The target is the carbon storage regulator from Gammaproteobacteria.

Target sequence: MGLILARRIDQEFVLFAAAGANPAQLAEQLKEGIRIRVHDIENGKAYVDISAPQDITILRSELIRSA

Starting antibody Fv, numbered sequentially along each chain: VH: EVQLVESGGGLVQPGGSLRLSCAASGFTFNYVFYHWVRQAPGKGLEWVASILYNGQFSYYADSVKGRFTISADTSKNTAYLQMNSLRAEDTAVYYCARDDNEEYYDPGSGFAYWGQGTLVTVSS VL: DIQMTQSPSSLSASVGDRVTITCRASQDIYDELAWYQQKPGKAPKLLIYSADKLQSGVPSRFSGSRSGTDFTLTISSLQPEDFATYYCQQGYSADSFWTFGQGTKVEIK

Co-folded model of the target and the binder:
Amino acid sequence: MGLILARRIDQEFVLFAAAGANPAQLAEQLKEGIRIRVHDIENGKAYVDISAPQDITILRSELIRSA
Amino acid sequence: EVQLVESGGGLVQPGGSLRLSCAASGFTFNYVFYHWVRQAPGKGLEWVASILYNGQFSYYADSVKGRFTISADTSKNTAYLQMNSLRAEDTAVYYCARDDNEEYYDPGSGFAYWGQGTLVTVSS
Amino acid sequence: DIQMTQSPSSLSASVGDRVTITCRASQDIYDELAWYQQKPGKAPKLLIYSADKLQSGVPSRFSGSRSGTDFTLTISSLQPEDFATYYCQQGYSADSFWTFGQGTKVEIK
Repeated sequence: MGLILARRIDQEFVLFAAAGANPAQLAEQLKEGIRIRVHDIENGKAYVDISAPQDITILRSELIRSA
Repeated sequence: EVQLVESGGGLVQPGGSLRLSCAASGFTFNYVFYHWVRQAPGKGLEWVASILYNGQFSYYADSVKGRFTISADTSKNTAYLQMNSLRAEDTAVYYCARDDNEEYYDPGSGFAYWGQGTLVTVSS
Repeated sequence: DIQMTQSPSSLSASVGDRVTITCRASQDIYDELAWYQQKPGKAPKLLIYSADKLQSGVPSRFSGSRSGTDFTLTISSLQPEDFATYYCQQGYSADSFWTFGQGTKVEIK
């Protein structure tokens, strides 16, 4: 079971390479894919289970500042 | 058990610097933010800064931008607040807090875990 | 930026009274609101998360509700240990990260 994140209609989460991640190791890790599973739907929210390598950072999009 | 311990507070003159630490222990889940929240004597709670556990994303209140720097060290499970150019209005108890996200990362989860606070006094 | 307007600033009530405290967000924050209790000299304690969910270990006399951008904390039967200051907090917007209301001091008559 990965990170479970709540998202409403039109909300996003974004996947980033973690700071300091080794690119070759990350590429190797990604050969297994990133699994994203609907865990539950309740009260207008989808709870999304995200199984990603440790070198992937997951962030809800409303925390991303405009440049 | 689960614990946050702040340190580094003290008395400093205006224009001075201090570095606060927040040491986390007993947590088994790492996909959360560290938060610094301060409270001036007799006043309410004021959010100061936050950083993702791995140091990759950080955020600051307008009142401290350019003067304070938040950082995190994942190998030590510790967040830091470097406070420069301190002013009298920065006098406060500084709390460290974390999201409660044992199974969920929900924006509405609030801060379930708080340290005891560390006092910063800025006076001439 | 999101402003959280909390009311009243203070109130006095008797043991057994029903107490309500409100927070209004200046824009839609969905259910992304938490309520805290703070006693003098202590760190805040989370009471309610996601607008209406009771934190583990919090007495059932505490409840939260939402109507649009208006949020309410209710204490159904005030106890002597409920003398404290209460804060709301939003966790939604990147523009106003984790904004707190100004607090409501509850005094026991």

All structures and outcomes here come from computed predictions, not measurements.

The first candidate, heavy Asn54Gly with light Ser50Leu, is predicted to bind more weakly than the starting design. Glycine cannot keep the side-chain hydrogen bond from CDR-H2 to target Thr57, while light position 50 only grazes target Lys45 either way. The lost bond is a plausible cause, and the start remains the current lead.

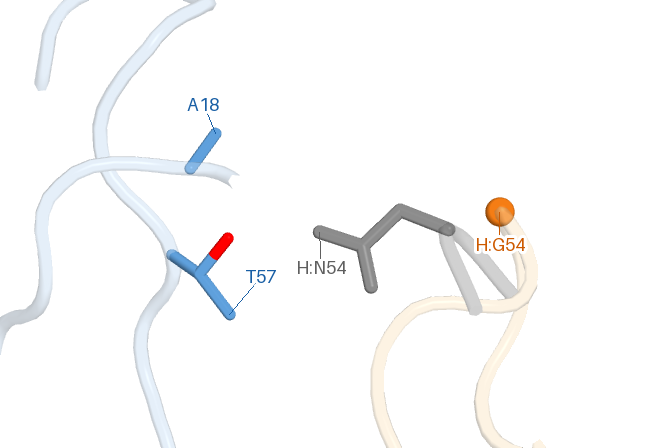
Heavy Asn54Gly near target Ala18 and Thr57, with the old side chain gray, the new one orange and the target blue. Throughout, dashed lines are the polar contacts of just the one model drawn; the text goes by what most predictions agree on, which may be fewer bonds.

With heavy Gln56Leu and Tyr104Ile, the modelled interface deteriorates. Leucine still touches target Ala18 and Ala19 but has no amide to bond with Thr57 or the backbone of Ala17 and Ala19. In CDR-H3, isoleucine keeps tyrosine's contacts with target Ile4 and Tyr47, so suspicion falls mainly on position 56.

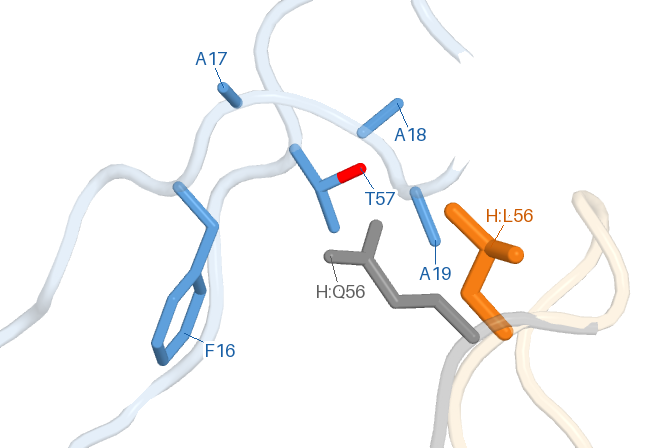
Heavy Gln56Leu beside target Phe16, Ala17, Ala18, Ala19 and Thr57.

Heavy Phe57Leu with Tyr104Trp is predicted to bind far more weakly. Phe57 had rested against target Phe16, Thr57 and Leu59, and Tyr104 against Ile4 and Tyr47. The new complex cannot be placed reliably, so its contacts offer no explanation.

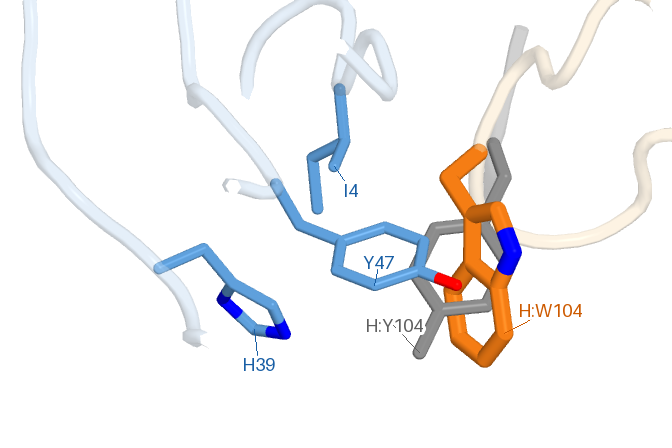
Heavy Tyr104Trp with target Ile4, His39 and Tyr47.

Pairing heavy Pro107Ser with light Tyr92Pro improves the modelled interface. Heavy position 107 trades contact with target Arg60 for hydrogen bonds to Arg7 and Glu62, charged neighbors that suit a hydroxyl. In CDR-L3, proline settles against target Arg60 and Leu63, where tyrosine made only glancing contacts. Either gain may matter, and both mutations enter the current lead.

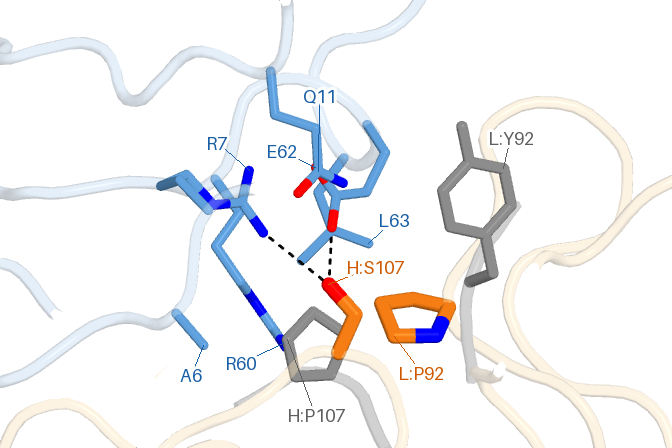
Heavy Pro107Ser and light Tyr92Pro among target Ala6, Arg7, Gln11, Arg60, Glu62 and Leu63.

Heavy Phe57Leu returns, now with light Ser93Asn, and predicted binding weakens. Leucine reaches only target Leu59, giving up Phe16 and Thr57, which suggests that this patch needs the broader ring. Light Asn93 gains a hydrogen bond from its backbone to target Arg65, but the pair is set aside.

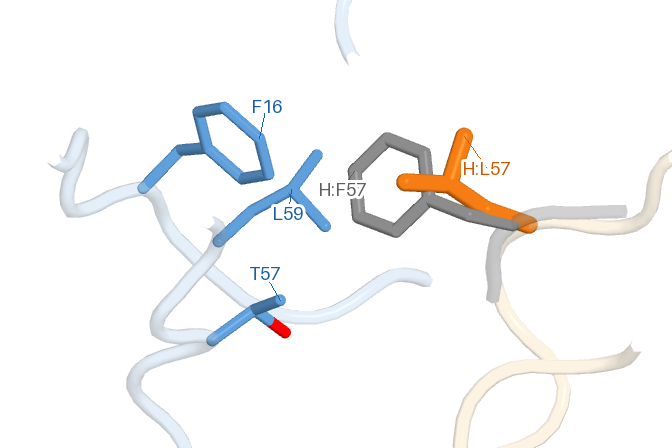
Heavy Phe57Leu facing target Phe16, Thr57 and Leu59.

Heavy Tyr59Thr alone makes the modelled interface deteriorate. Tyrosine lies against target Leu63 and Arg65 and bonds to the Leu63 backbone. Threonine, apparently too short despite its hydroxyl, keeps only Arg65. Nearby, heavy Gln56 loses its bonds to the target backbone.

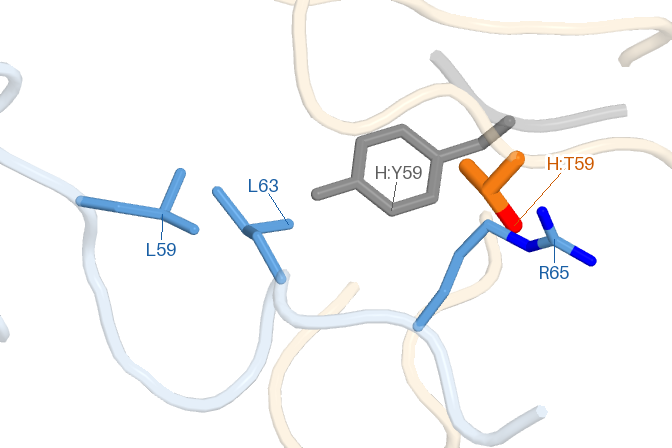
Heavy Tyr59Thr with target Leu59, Leu63 and Arg65.

Weaker binding is predicted for heavy Phe57Ile with Tyr105Val. Like leucine, isoleucine retains only target Leu59. Tyr105 had touched target Leu3, Leu5 and Arg60 and hydrogen-bonded to Arg60 and the Ile4 backbone, whereas valine merely brushes Ile4. Both smaller side chains cover less surface, so either could be responsible.

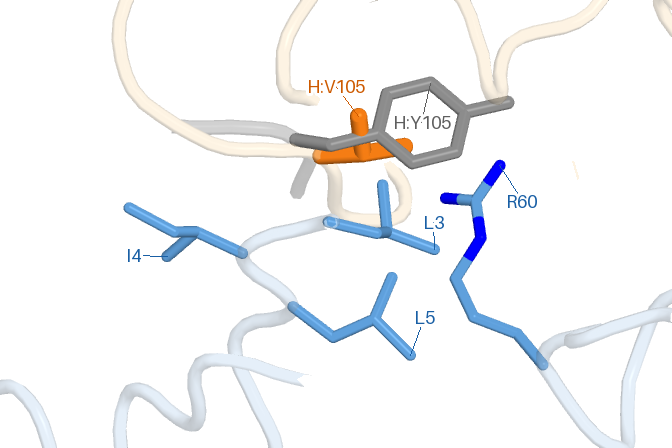
Heavy Tyr105Val with target Leu3, Ile4, Leu5 and Arg60.

The candidate with heavy Glu103Tyr and light Tyr30Asp is predicted to bind more tightly. In CDR-L1, aspartate keeps the contact with target Arg8 and adds a salt bridge. Heavy Tyr103 only skims target Ile4, where glutamate had no lasting contact. Elsewhere, light Glu32 gains a salt bridge to target Arg60, while heavy Tyr105 loses its Ile4 bond. Better charge pairing is a likely contributor, though neither mutation is isolated. Both join the current lead.

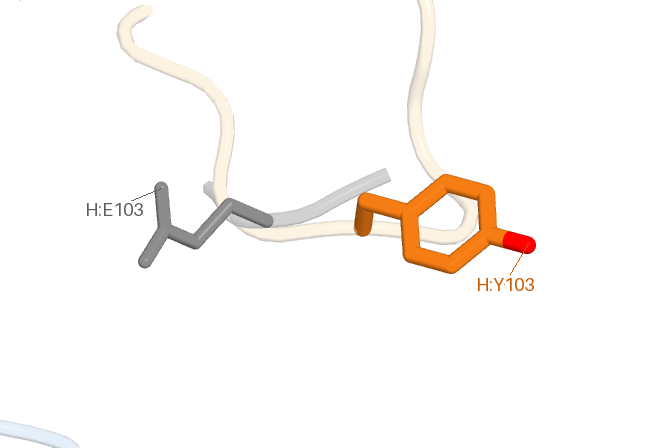
Heavy Glu103Tyr, with the previous binder overlaid on the new pose and no target residue near enough to draw.

Adding heavy Gly110Ile improves the modelled interface. Neither residue makes steady contact with the target, so the effect seems indirect, perhaps through restricting CDR-H3. Heavy Phe29 gains contact with target Gly2 and Leu3, and heavy Asn101 bonds to the Gly2 backbone, while heavy Tyr31 lets go of target Leu3, Ala52 and Ile58. This candidate becomes the current lead.

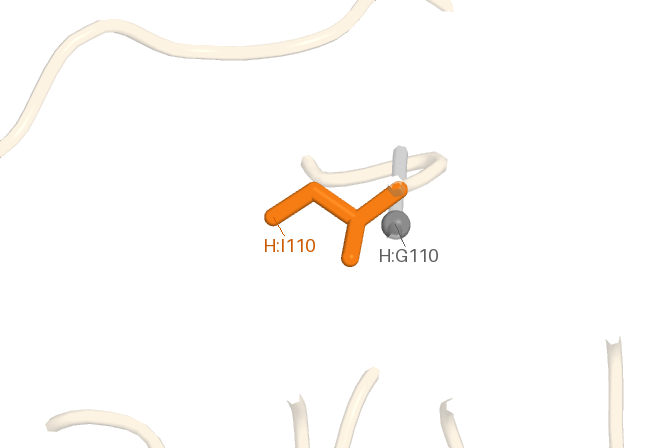
Heavy Gly110Ile, with no target residue close enough to show.

Predicted binding falls sharply with heavy Phe33Leu and light Lys53Asp. In CDR-H1, phenylalanine covers target Leu59 and Leu63, but leucine scarcely reaches Leu63. In CDR-L2, the charge reversal removes a salt bridge to target Glu42. The hydrophobic and electrostatic losses may both contribute.

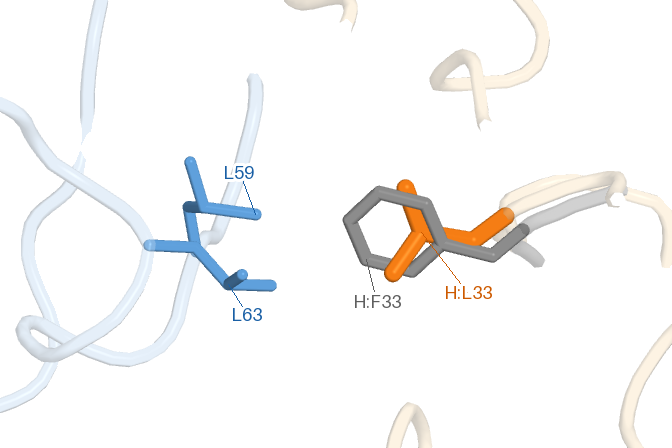
Heavy Phe33Leu beside target Leu59 and Leu63.

Light Asp30Glu leaves the modelled interface essentially unchanged. Both acids lie against target Arg8 and form a salt bridge with it, suggesting that charge matters more than length here. The current lead keeps aspartate.

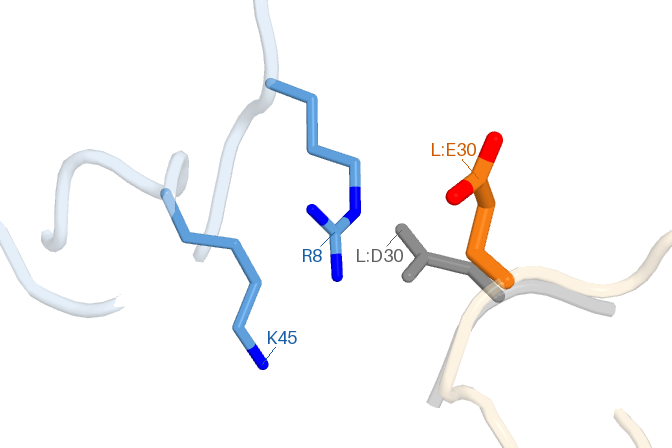
Light Asp30Glu near target Arg8 and Lys45.

Heavy Gly108Leu is predicted to bind more weakly. Leucine makes fuller contact with target Arg60 than glycine does, but heavy Asp106 loses its hold on target Ala6, and heavy Tyr104 its packing against target Asp40. The loop may need glycine's small size or flexibility.

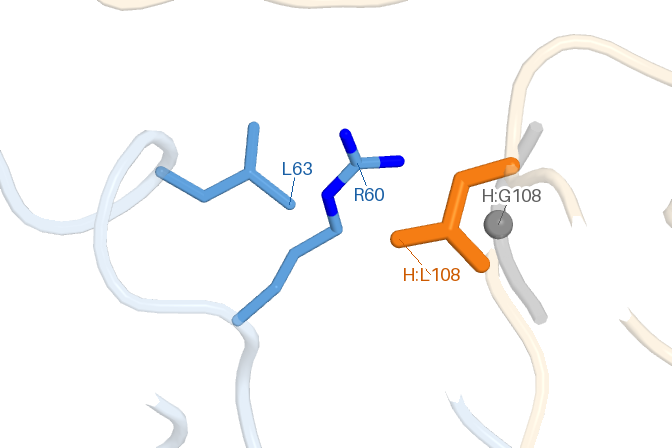
Heavy Gly108Leu with target Arg60 and Leu63.

The modelled interface deteriorates with heavy Phe29Ser. The ring in CDR-H1 rests on target Gly2 and Leu3, whereas serine holds no steady contact, and heavy Asn101 also loses its packing against target Ile4. A small polar side chain seems ill suited to this nonpolar terminus.

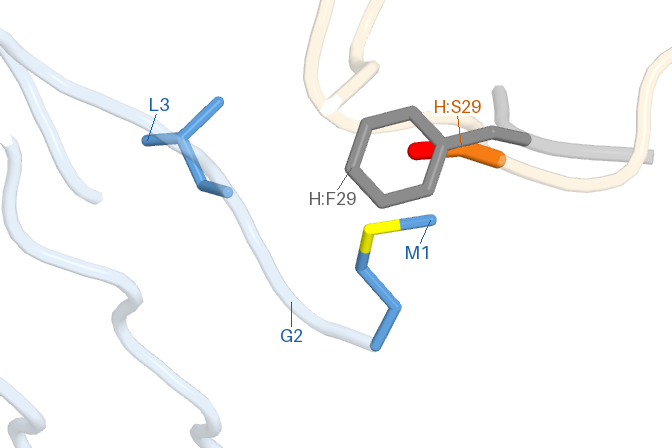
Heavy Phe29Ser by target Met1, Gly2 and Leu3.

For heavy Phe29Leu with light Ser93Asn, the prediction is much weaker binding. Leucine is hydrophobic yet only grazes target Gly2. Light Asn93 again bonds through its backbone to target Arg65, and contacts around Arg60 rearrange. Position 29 appears to prefer the ring, but Ser93Asn, never tested alone, may share the blame.

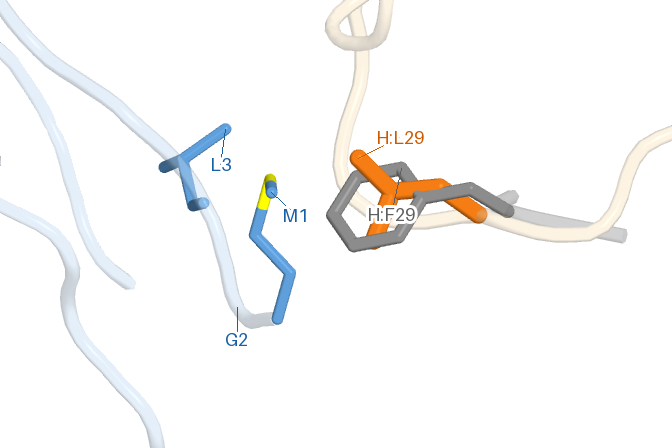
Heavy Phe29Leu by target Met1, Gly2 and Leu3.

Combining heavy Gln56Ala with light Pro92Phe weakens predicted binding. Alanine forfeits the hydrogen bonds to target Ala17 and Thr57 and the contact with Ala18 and Ala19. Phenylalanine loses proline's fit against target Arg60 and Leu63, making only slight contacts, as tyrosine did. Both losses are plausible causes.

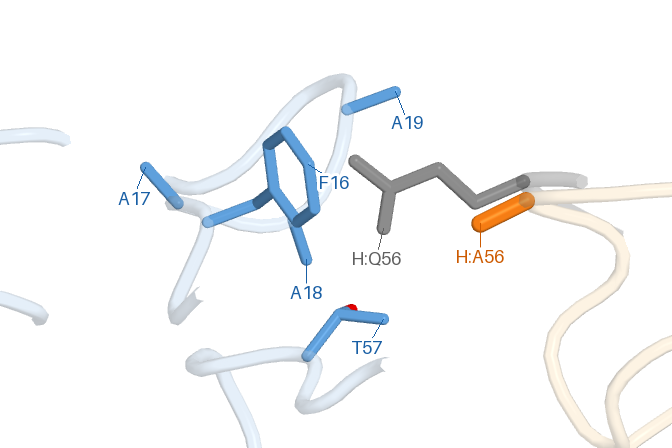
Heavy Gln56Ala beside target Phe16, Ala17, Ala18, Ala19 and Thr57.

With light Glu32Thr, the modelled interface deteriorates greatly. Glutamate forms a salt bridge with target Arg60 despite sitting near the like-charged Glu62, while threonine has no stable partner. Heavy Asn101 also loses its contacts with target Gly2, Leu3 and Ile4. The salt bridge probably outweighs the repulsion and may help hold the whole pose.

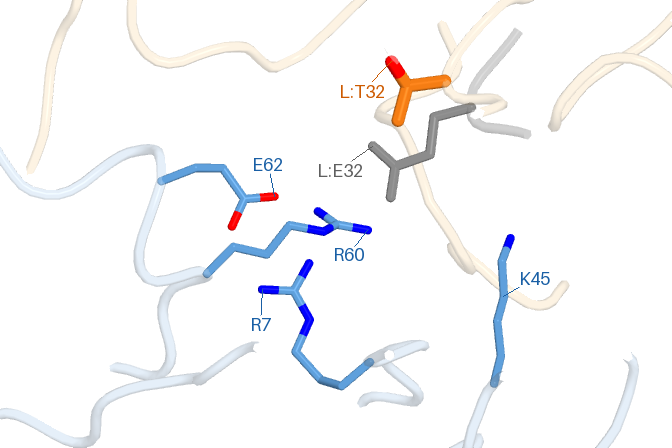
Light Glu32Thr among target Arg7, Lys45, Arg60 and Glu62.

The best design overall carries heavy Glu103Tyr, Pro107Ser and Gly110Ile with light Tyr30Asp and Tyr92Pro. It is predicted to bind far more tightly than the start, with a confidently modelled interface.

Final sequence: VH: EVQLVESGGGLVQPGGSLRLSCAASGFTFNYVFYHWVRQAPGKGLEWVASILYNGQFSYYADSVKGRFTISADTSKNTAYLQMNSLRAEDTAVYYCARDDNEYYYDSGSIFAYWGQGTLVTVSS VL: DIQMTQSPSSLSASVGDRVTITCRASQDIDDELAWYQQKPGKAPKLLIYSADKLQSGVPSRFSGSRSGTDFTLTISSLQPEDFATYYCQQGPSADSFWTFGQGTKVEIK

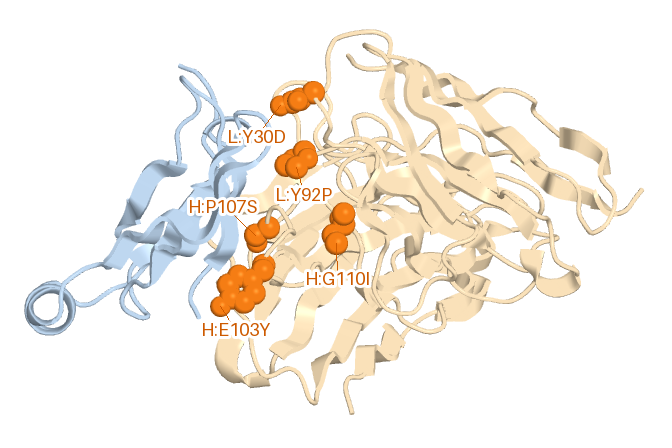
The final complex, with the target pale blue, the binder pale orange and the mutated side chains as orange spheres.

The predictions favor charge matching on the light chain: acids at 30 and 31 for target Arg8 and Lys45, Glu32 for target Arg60, and probably Lys53 for target Glu42. On the heavy chain they favor aromatic rings, with Phe29 against target Gly2 and Leu3, and Phe33, Phe57 and Tyr59 across the patch formed by target Phe16, Leu59 and Leu63. Light Pro92, Phe97 and Trp98 also meet target Leu63.

Polar side chains appear to suit the rest. Heavy Asn54 and Gln56 bond to target Thr57, and Gln56 also to the Ala17 backbone. In CDR-H3, heavy Asn101, Asp106 and Ser107 bond to the target backbone at Gly2, Ile4 and Ala6, with glycine preferred at heavy 108 and isoleucine at 110. The models argue against shrinking those rings, removing the CDR-H2 amides, adding bulk at heavy 108 or light 92, and neutralizing light Glu32, although several of these changes are seen only in pairs.